The binder covers a mostly helical surface of Gll3044, a protein from Gloeobacterales, where leucines, valines and aromatic rings lie among charged side chains. The binder, an 82-residue minibinder, meets it mainly with its third and fourth helices and the loop between them.

Target sequence: MWRVLLDLNVFVAYVLGLSKGRTDTAAQFLVQCVRDGSCALGPLQLVVSWGMLNRLEVVLMRLGYDPVASKGFAEAVAELARLGPFQEFPSVTLGGMGVVALKDEEDAHVLGTAVAGRARILITANFKDFDAELLRLVPGLVGEIKRPDHDLLVAHPKIAARWFREGNIDFR

Starting binder: SLEAQYRSFRRAAGGDPERLAALVREQFARSVAGLDPRDGRDPDSEYSELFRLFVQLLFQVYEEALRPPATPEGEAEYLREN

All structures and binding effects described here are computed, and none has been measured. Each trial mutates the parent, meaning the best binder so far.

## Trial 1: Positions 58 and 66

Leu58Val and Leu66Trp, placed together in the parent, shift predicted binding unfavorably. Both lie in helix 3. The shorter Val58 still reaches target Ala76 but loses Glu79. Trp66 meets the same target residues as leucine did (Val15, Tyr65, Ala69 and Phe73), so its bulk finds no new partner. Either mutation could be responsible.

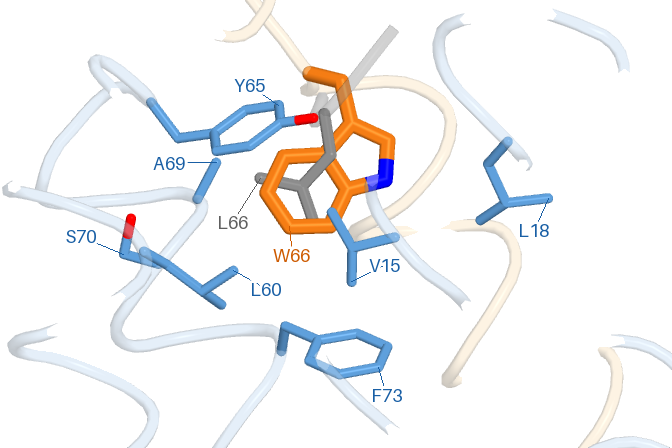
Leu66Trp near target Val15, Tyr65 and Phe73, with the old side chain gray, the new one orange and target residues blue. The close-ups each come from a single predicted structure, whose polar contacts are dashed; only those that persist from model to model count as bonds in the text.

## Trial 2: Positions 59 and 67

When you put Phe59Asp and Arg67Tyr into helix 3, predicted affinity falls sharply. The variant cannot be placed reliably on the target, so its contacts are unknown. In the parent, Arg67 only grazes target Ser19, whereas Phe59 nestles among target Arg35, Phe73, Ala76, Val77 and Leu80. Putting a carboxylate in that largely nonpolar pocket is the likelier cause, though it is not tested alone.

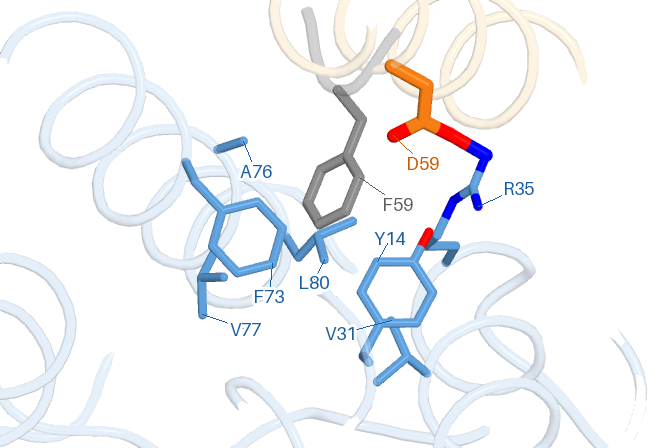
Phe59Asp with target Arg35, Phe73, Val77 and Leu80.

## Trial 3: Position 75

The Glu75Asn variant is predicted to engage the target about as strongly as the parent. This helix 4 residue gives up a salt bridge with target Lys20 and merely brushes target Leu16 and Leu63. The bridge seems to contribute little, as is common when water competes for the charges.

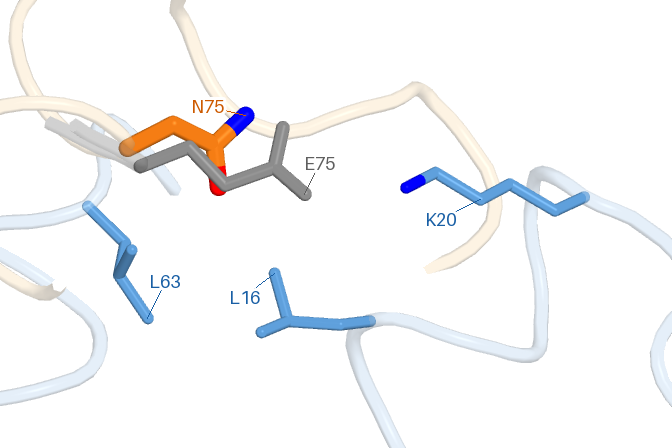
Glu75Asn with target Leu16, Lys20 and Leu63.

## Trial 4: Positions 56 and 78

Given Gln56Ala and Tyr78Arg, the model expects essentially unaltered binding. In helix 3, Ala56 loses glutamine's hydrogen bonds to target Arg35. In helix 4, Tyr78 had hydrogen-bonded to target Asn9 and rested against Val12, Leu16, Val59 and Leu63, while Arg78 holds no lasting contact. The binder shifts, bringing its Phe28 onto target Leu83 and its Tyr47 onto target Pro85 and Phe86. That might compensate, but the contacts do not clearly explain the result.

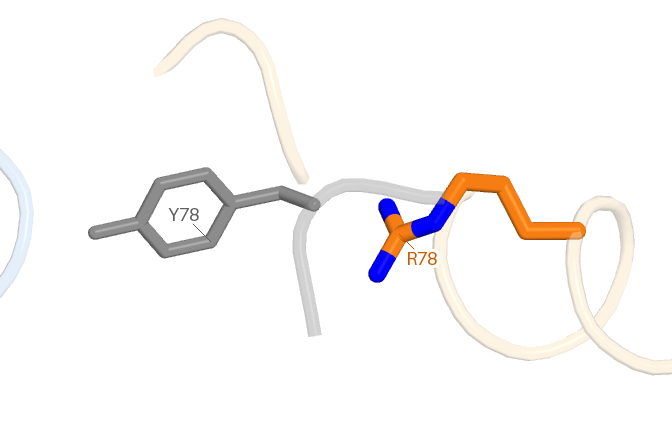
Tyr78Arg, with the old binder overlaid on the new pose and no target residue near enough to draw.

## Trial 5: Position 78

Should the binder carry Tyr78Phe, its predicted affinity holds roughly steady. The ring stays against target Asn9, Val12 and Leu16 but loses the hydrogen bond and its contacts with target Val59 and Leu63. The hydroxyl appears dispensable.

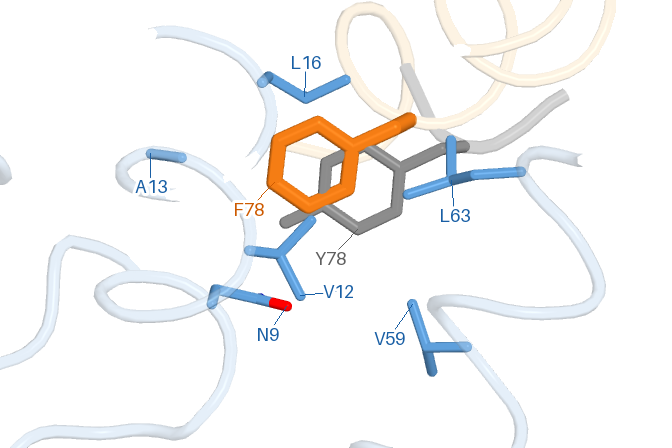
Tyr78Phe with target Asn9, Val12 and Leu16.

## Trial 6: Positions 56 and 63

Adding Gln56Glu and Glu63Trp to the parent moves computed binding in the unfavorable direction. Glu56 forms a salt bridge with target Arg35. Further along helix 3, Trp63 lies against target Leu18 and Ser19, forfeiting glutamate's hydrogen bond to target Tyr14 and its own bridge to Arg35. An acid at 56 may be a poor substitute for one at 63, although the two effects cannot be separated.

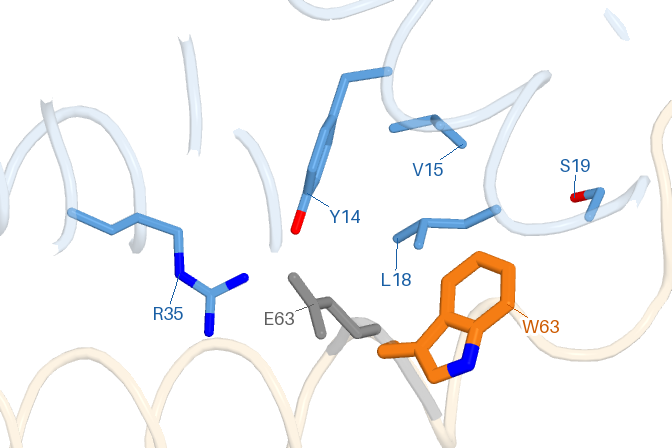
Glu63Trp with target Tyr14, Leu18, Ser19 and Arg35.

## Trial 7: Positions 58 and 63

Put Leu58Phe and Glu63Asn into the binder, and modelled affinity drops. Phe58 keeps target Glu79 and trades Ala76 for Leu83. Asn63 retains target Tyr14 and Leu18 but, being neutral, cannot form the salt bridge with Arg35. Both replacements of Glu63 lose this bridge, suggesting that it matters, though each comes with a second mutation.

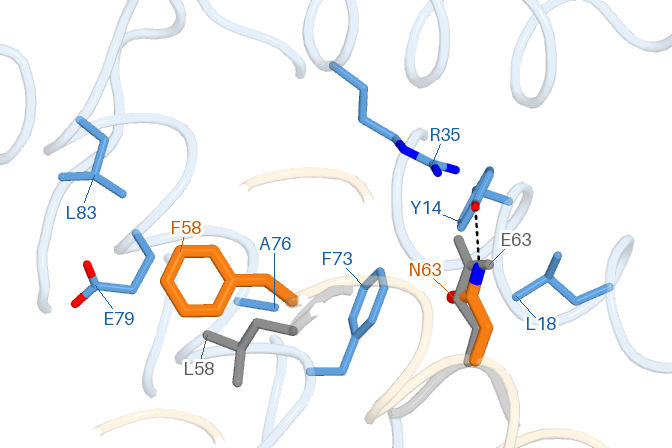
Glu63Asn and Leu58Phe with target Tyr14, Arg35, Glu79 and Leu83.

## Trial 8: Positions 20 and 70

The variant with Leu20Ile and Ala70Pro binds more strongly than the parent in the prediction. Residue 20, in helix 2, has no persistent target contact before or after. In the loop, Pro70 keeps alanine's partners, target Leu63 and Tyr65, and adds Leu16. Binder Leu66 also gains a backbone hydrogen bond to target Ser19. Proline may fill the nonpolar patch and stiffen the loop, but Ile20 could contribute indirectly. Both mutations pass into the new parent.

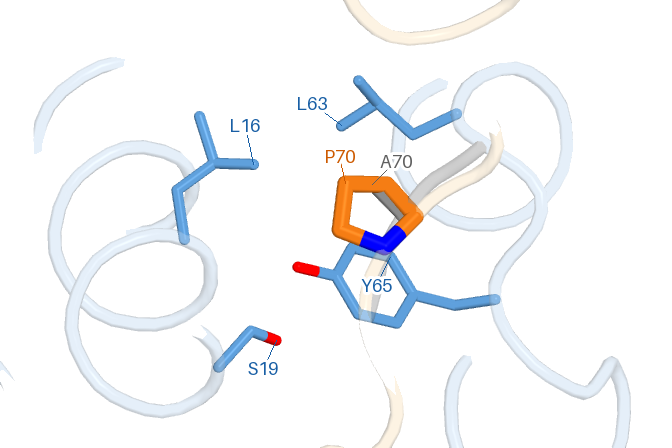
Ala70Pro with target Leu16, Ser19, Leu63 and Tyr65.

## Trial 9: Position 78

With Tyr78Val, the model expects diminished binding. Valine touches target Val59, Arg62 and Leu63 but not Asn9, Val12 or Leu16, and binder Asn82 loses its hydrogen bond to target Asn9. Lost ring contacts may not be the whole explanation, since arginine is tolerated here in trial 4. Valine's poorer fit to a helical backbone may also count.

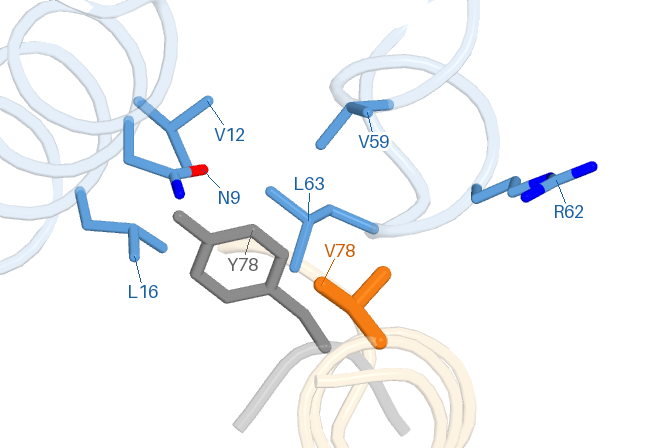
Tyr78Val with target Asn9, Val59, Arg62 and Leu63.

## Trial 10: Positions 54 and 81

If the binder carries Phe54Pro and Glu81Arg, its expected affinity stays about level. Pro54, in helix 3, loses phenylalanine's contact with target Glu79. Glu81, in helix 4, only skims target Asn126 in this parent, and Arg81 brings a positive charge near target Arg62. A helix-disrupting proline and neighboring like charges would normally be costly, so the contacts leave this tolerance unexplained.

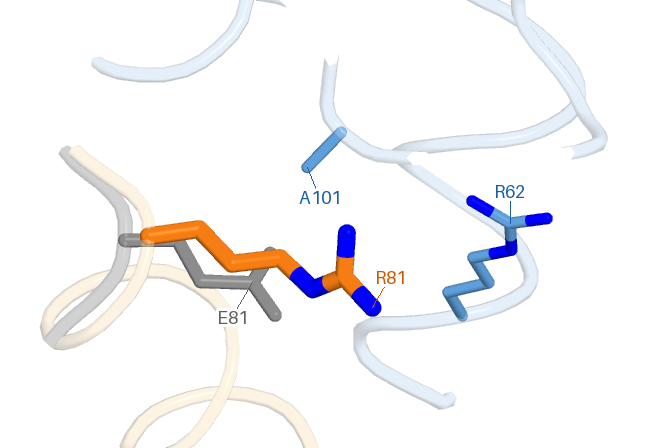
Glu81Arg with target Arg62 and Ala101.

## Trial 11: Position 81

Glu81Leu, introduced into the parent, shifts modelled binding unfavorably. Leucine settles against target Asn9, Val12 and Ala13, but binder Tyr78 loses Val12 and its hydrogen bond to Asn9, and binder Pro70 leaves target Leu63. The new contacts seem to come at the expense of existing ones.

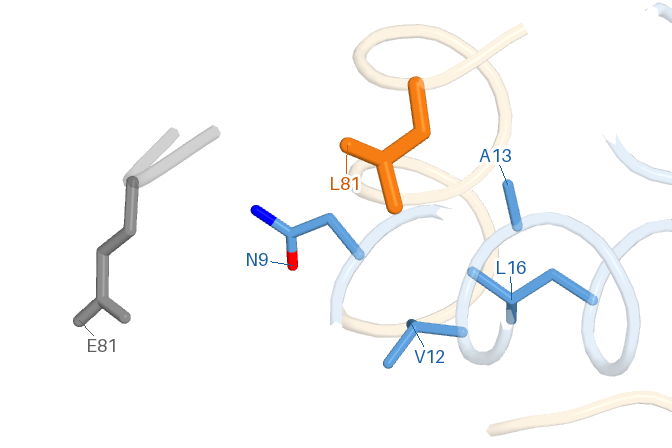
Glu81Leu near target Asn9, Val12 and Ala13, with the old binder overlaid on the new pose.

## Trial 12: Position 66

When Leu66Ile goes into the binder, computed affinity falls. Isoleucine keeps leucine's nonpolar partners and adds target Leu60, but the backbone hydrogen bond to target Ser19 disappears. Together with the tryptophan variant, this suggests that the site is sensitive to side-chain shape.

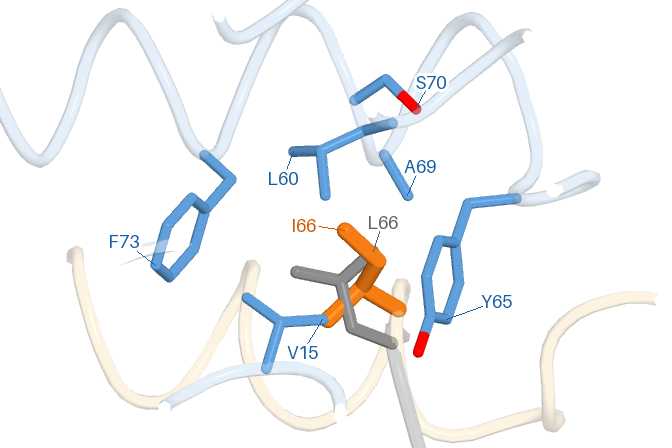
Leu66Ile with target Val15, Leu60, Tyr65 and Phe73.

## Trial 13: Position 56

The Gln56Leu variant is predicted to hold the target more strongly than the parent does. Leucine replaces hydrogen bonds to target Arg35 with packing, plausibly along arginine's hydrocarbon stem. Binder Phe59 gains target Tyr14 and Val31, and binder Leu58 gains target Ala76, while binder Arg25, Phe51 and Phe54 let go of target Glu79. Better seating of helix 3 probably outweighs these losses. Leu56 is carried forward.

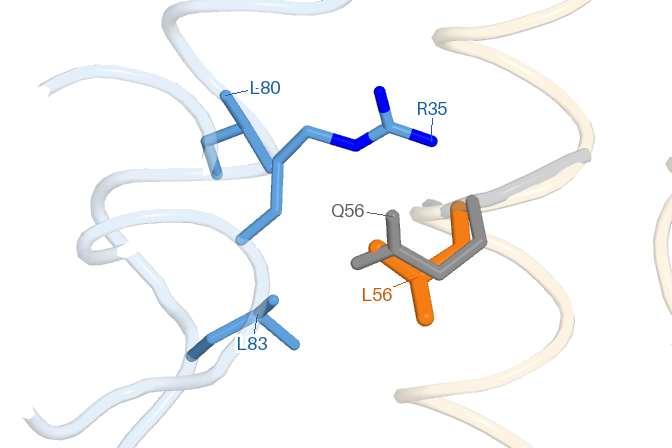
Gln56Leu with target Arg35, Leu80 and Leu83.

## Trial 14: Positions 71 and 74

Given Thr71Trp and Gly74Arg, expected binding is weaker. In the loop, Trp71 keeps the backbone-to-backbone hydrogen bond with target Leu63 but lacks threonine's side-chain bond to that backbone. In helix 4, Arg74 bonds to the backbone of target Arg62 and leans on Leu63, both scarcely touched by glycine. These gains may not repay the lost hydroxyl, or arginine may itself fit poorly.

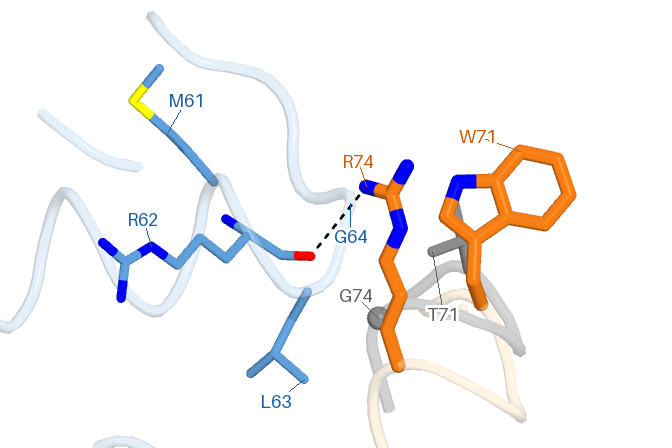
Gly74Arg and Thr71Trp with target Arg62, Leu63 and Gly64.

## Trial 15: Position 71

Should the binder carry Thr71Phe alone, its predicted affinity declines. Phenylalanine keeps neither hydrogen bond to target Leu63. Binder Pro70 and Tyr78 also lose target Leu16, and binder Asn82 loses target Asn9. Both aromatic replacements point to a small polar residue anchoring this loop.

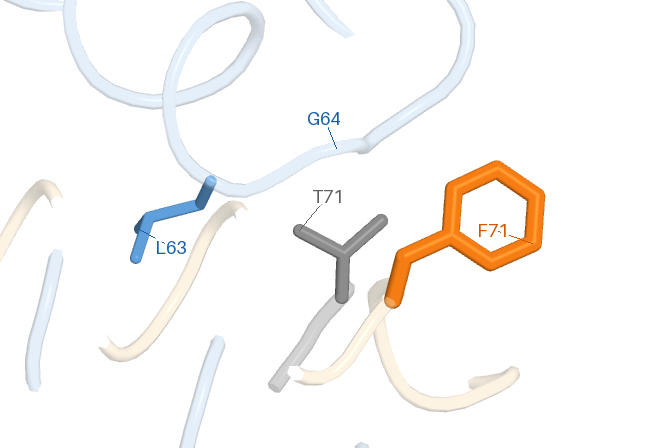
Thr71Phe with target Leu63 and Gly64.

## What the target wants

The best binder comes from trial 13 and carries Leu20Ile, Gln56Leu and Ala70Pro. It is predicted to bind far better than the starting design, with a confidently modelled interface.

Final binder: SLEAQYRSFRRAAGGDPERIAALVREQFARSVAGLDPRDGRDPDSEYSELFRLFVLLLFQVYEEALRPPPTPEGEAEYLREN

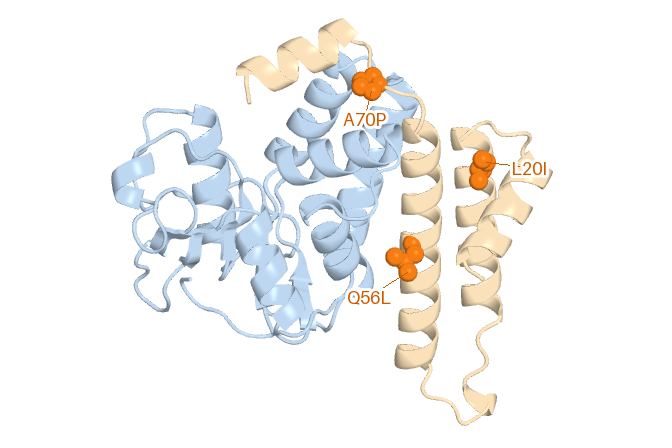
The final complex, with the target pale blue, the binder pale orange and the mutated side chains as orange spheres.

The predictions favor a nonpolar face on binder helix 3: leucine at 56 against target Arg35, an aromatic ring at 59 near target Phe73 and Leu80, and leucine at 66 beside target Val15 and Tyr65. Paired mutations also suggest keeping Leu58, and Glu63 for its bonds to target Tyr14 and Arg35. In the loop, they favor proline at 70, tested only with Ile20, and threonine at 71 to grip the backbone of target Leu63.

Binder positions 54, 75, 78 and 81 allow more variation, though valine at 78 and leucine at 81 are disfavored. The predictions also argue against isoleucine at 66, large rings at 71 and, by inference, an acid at 59. Added contacts appear to help most when they leave the neighboring anchors in place.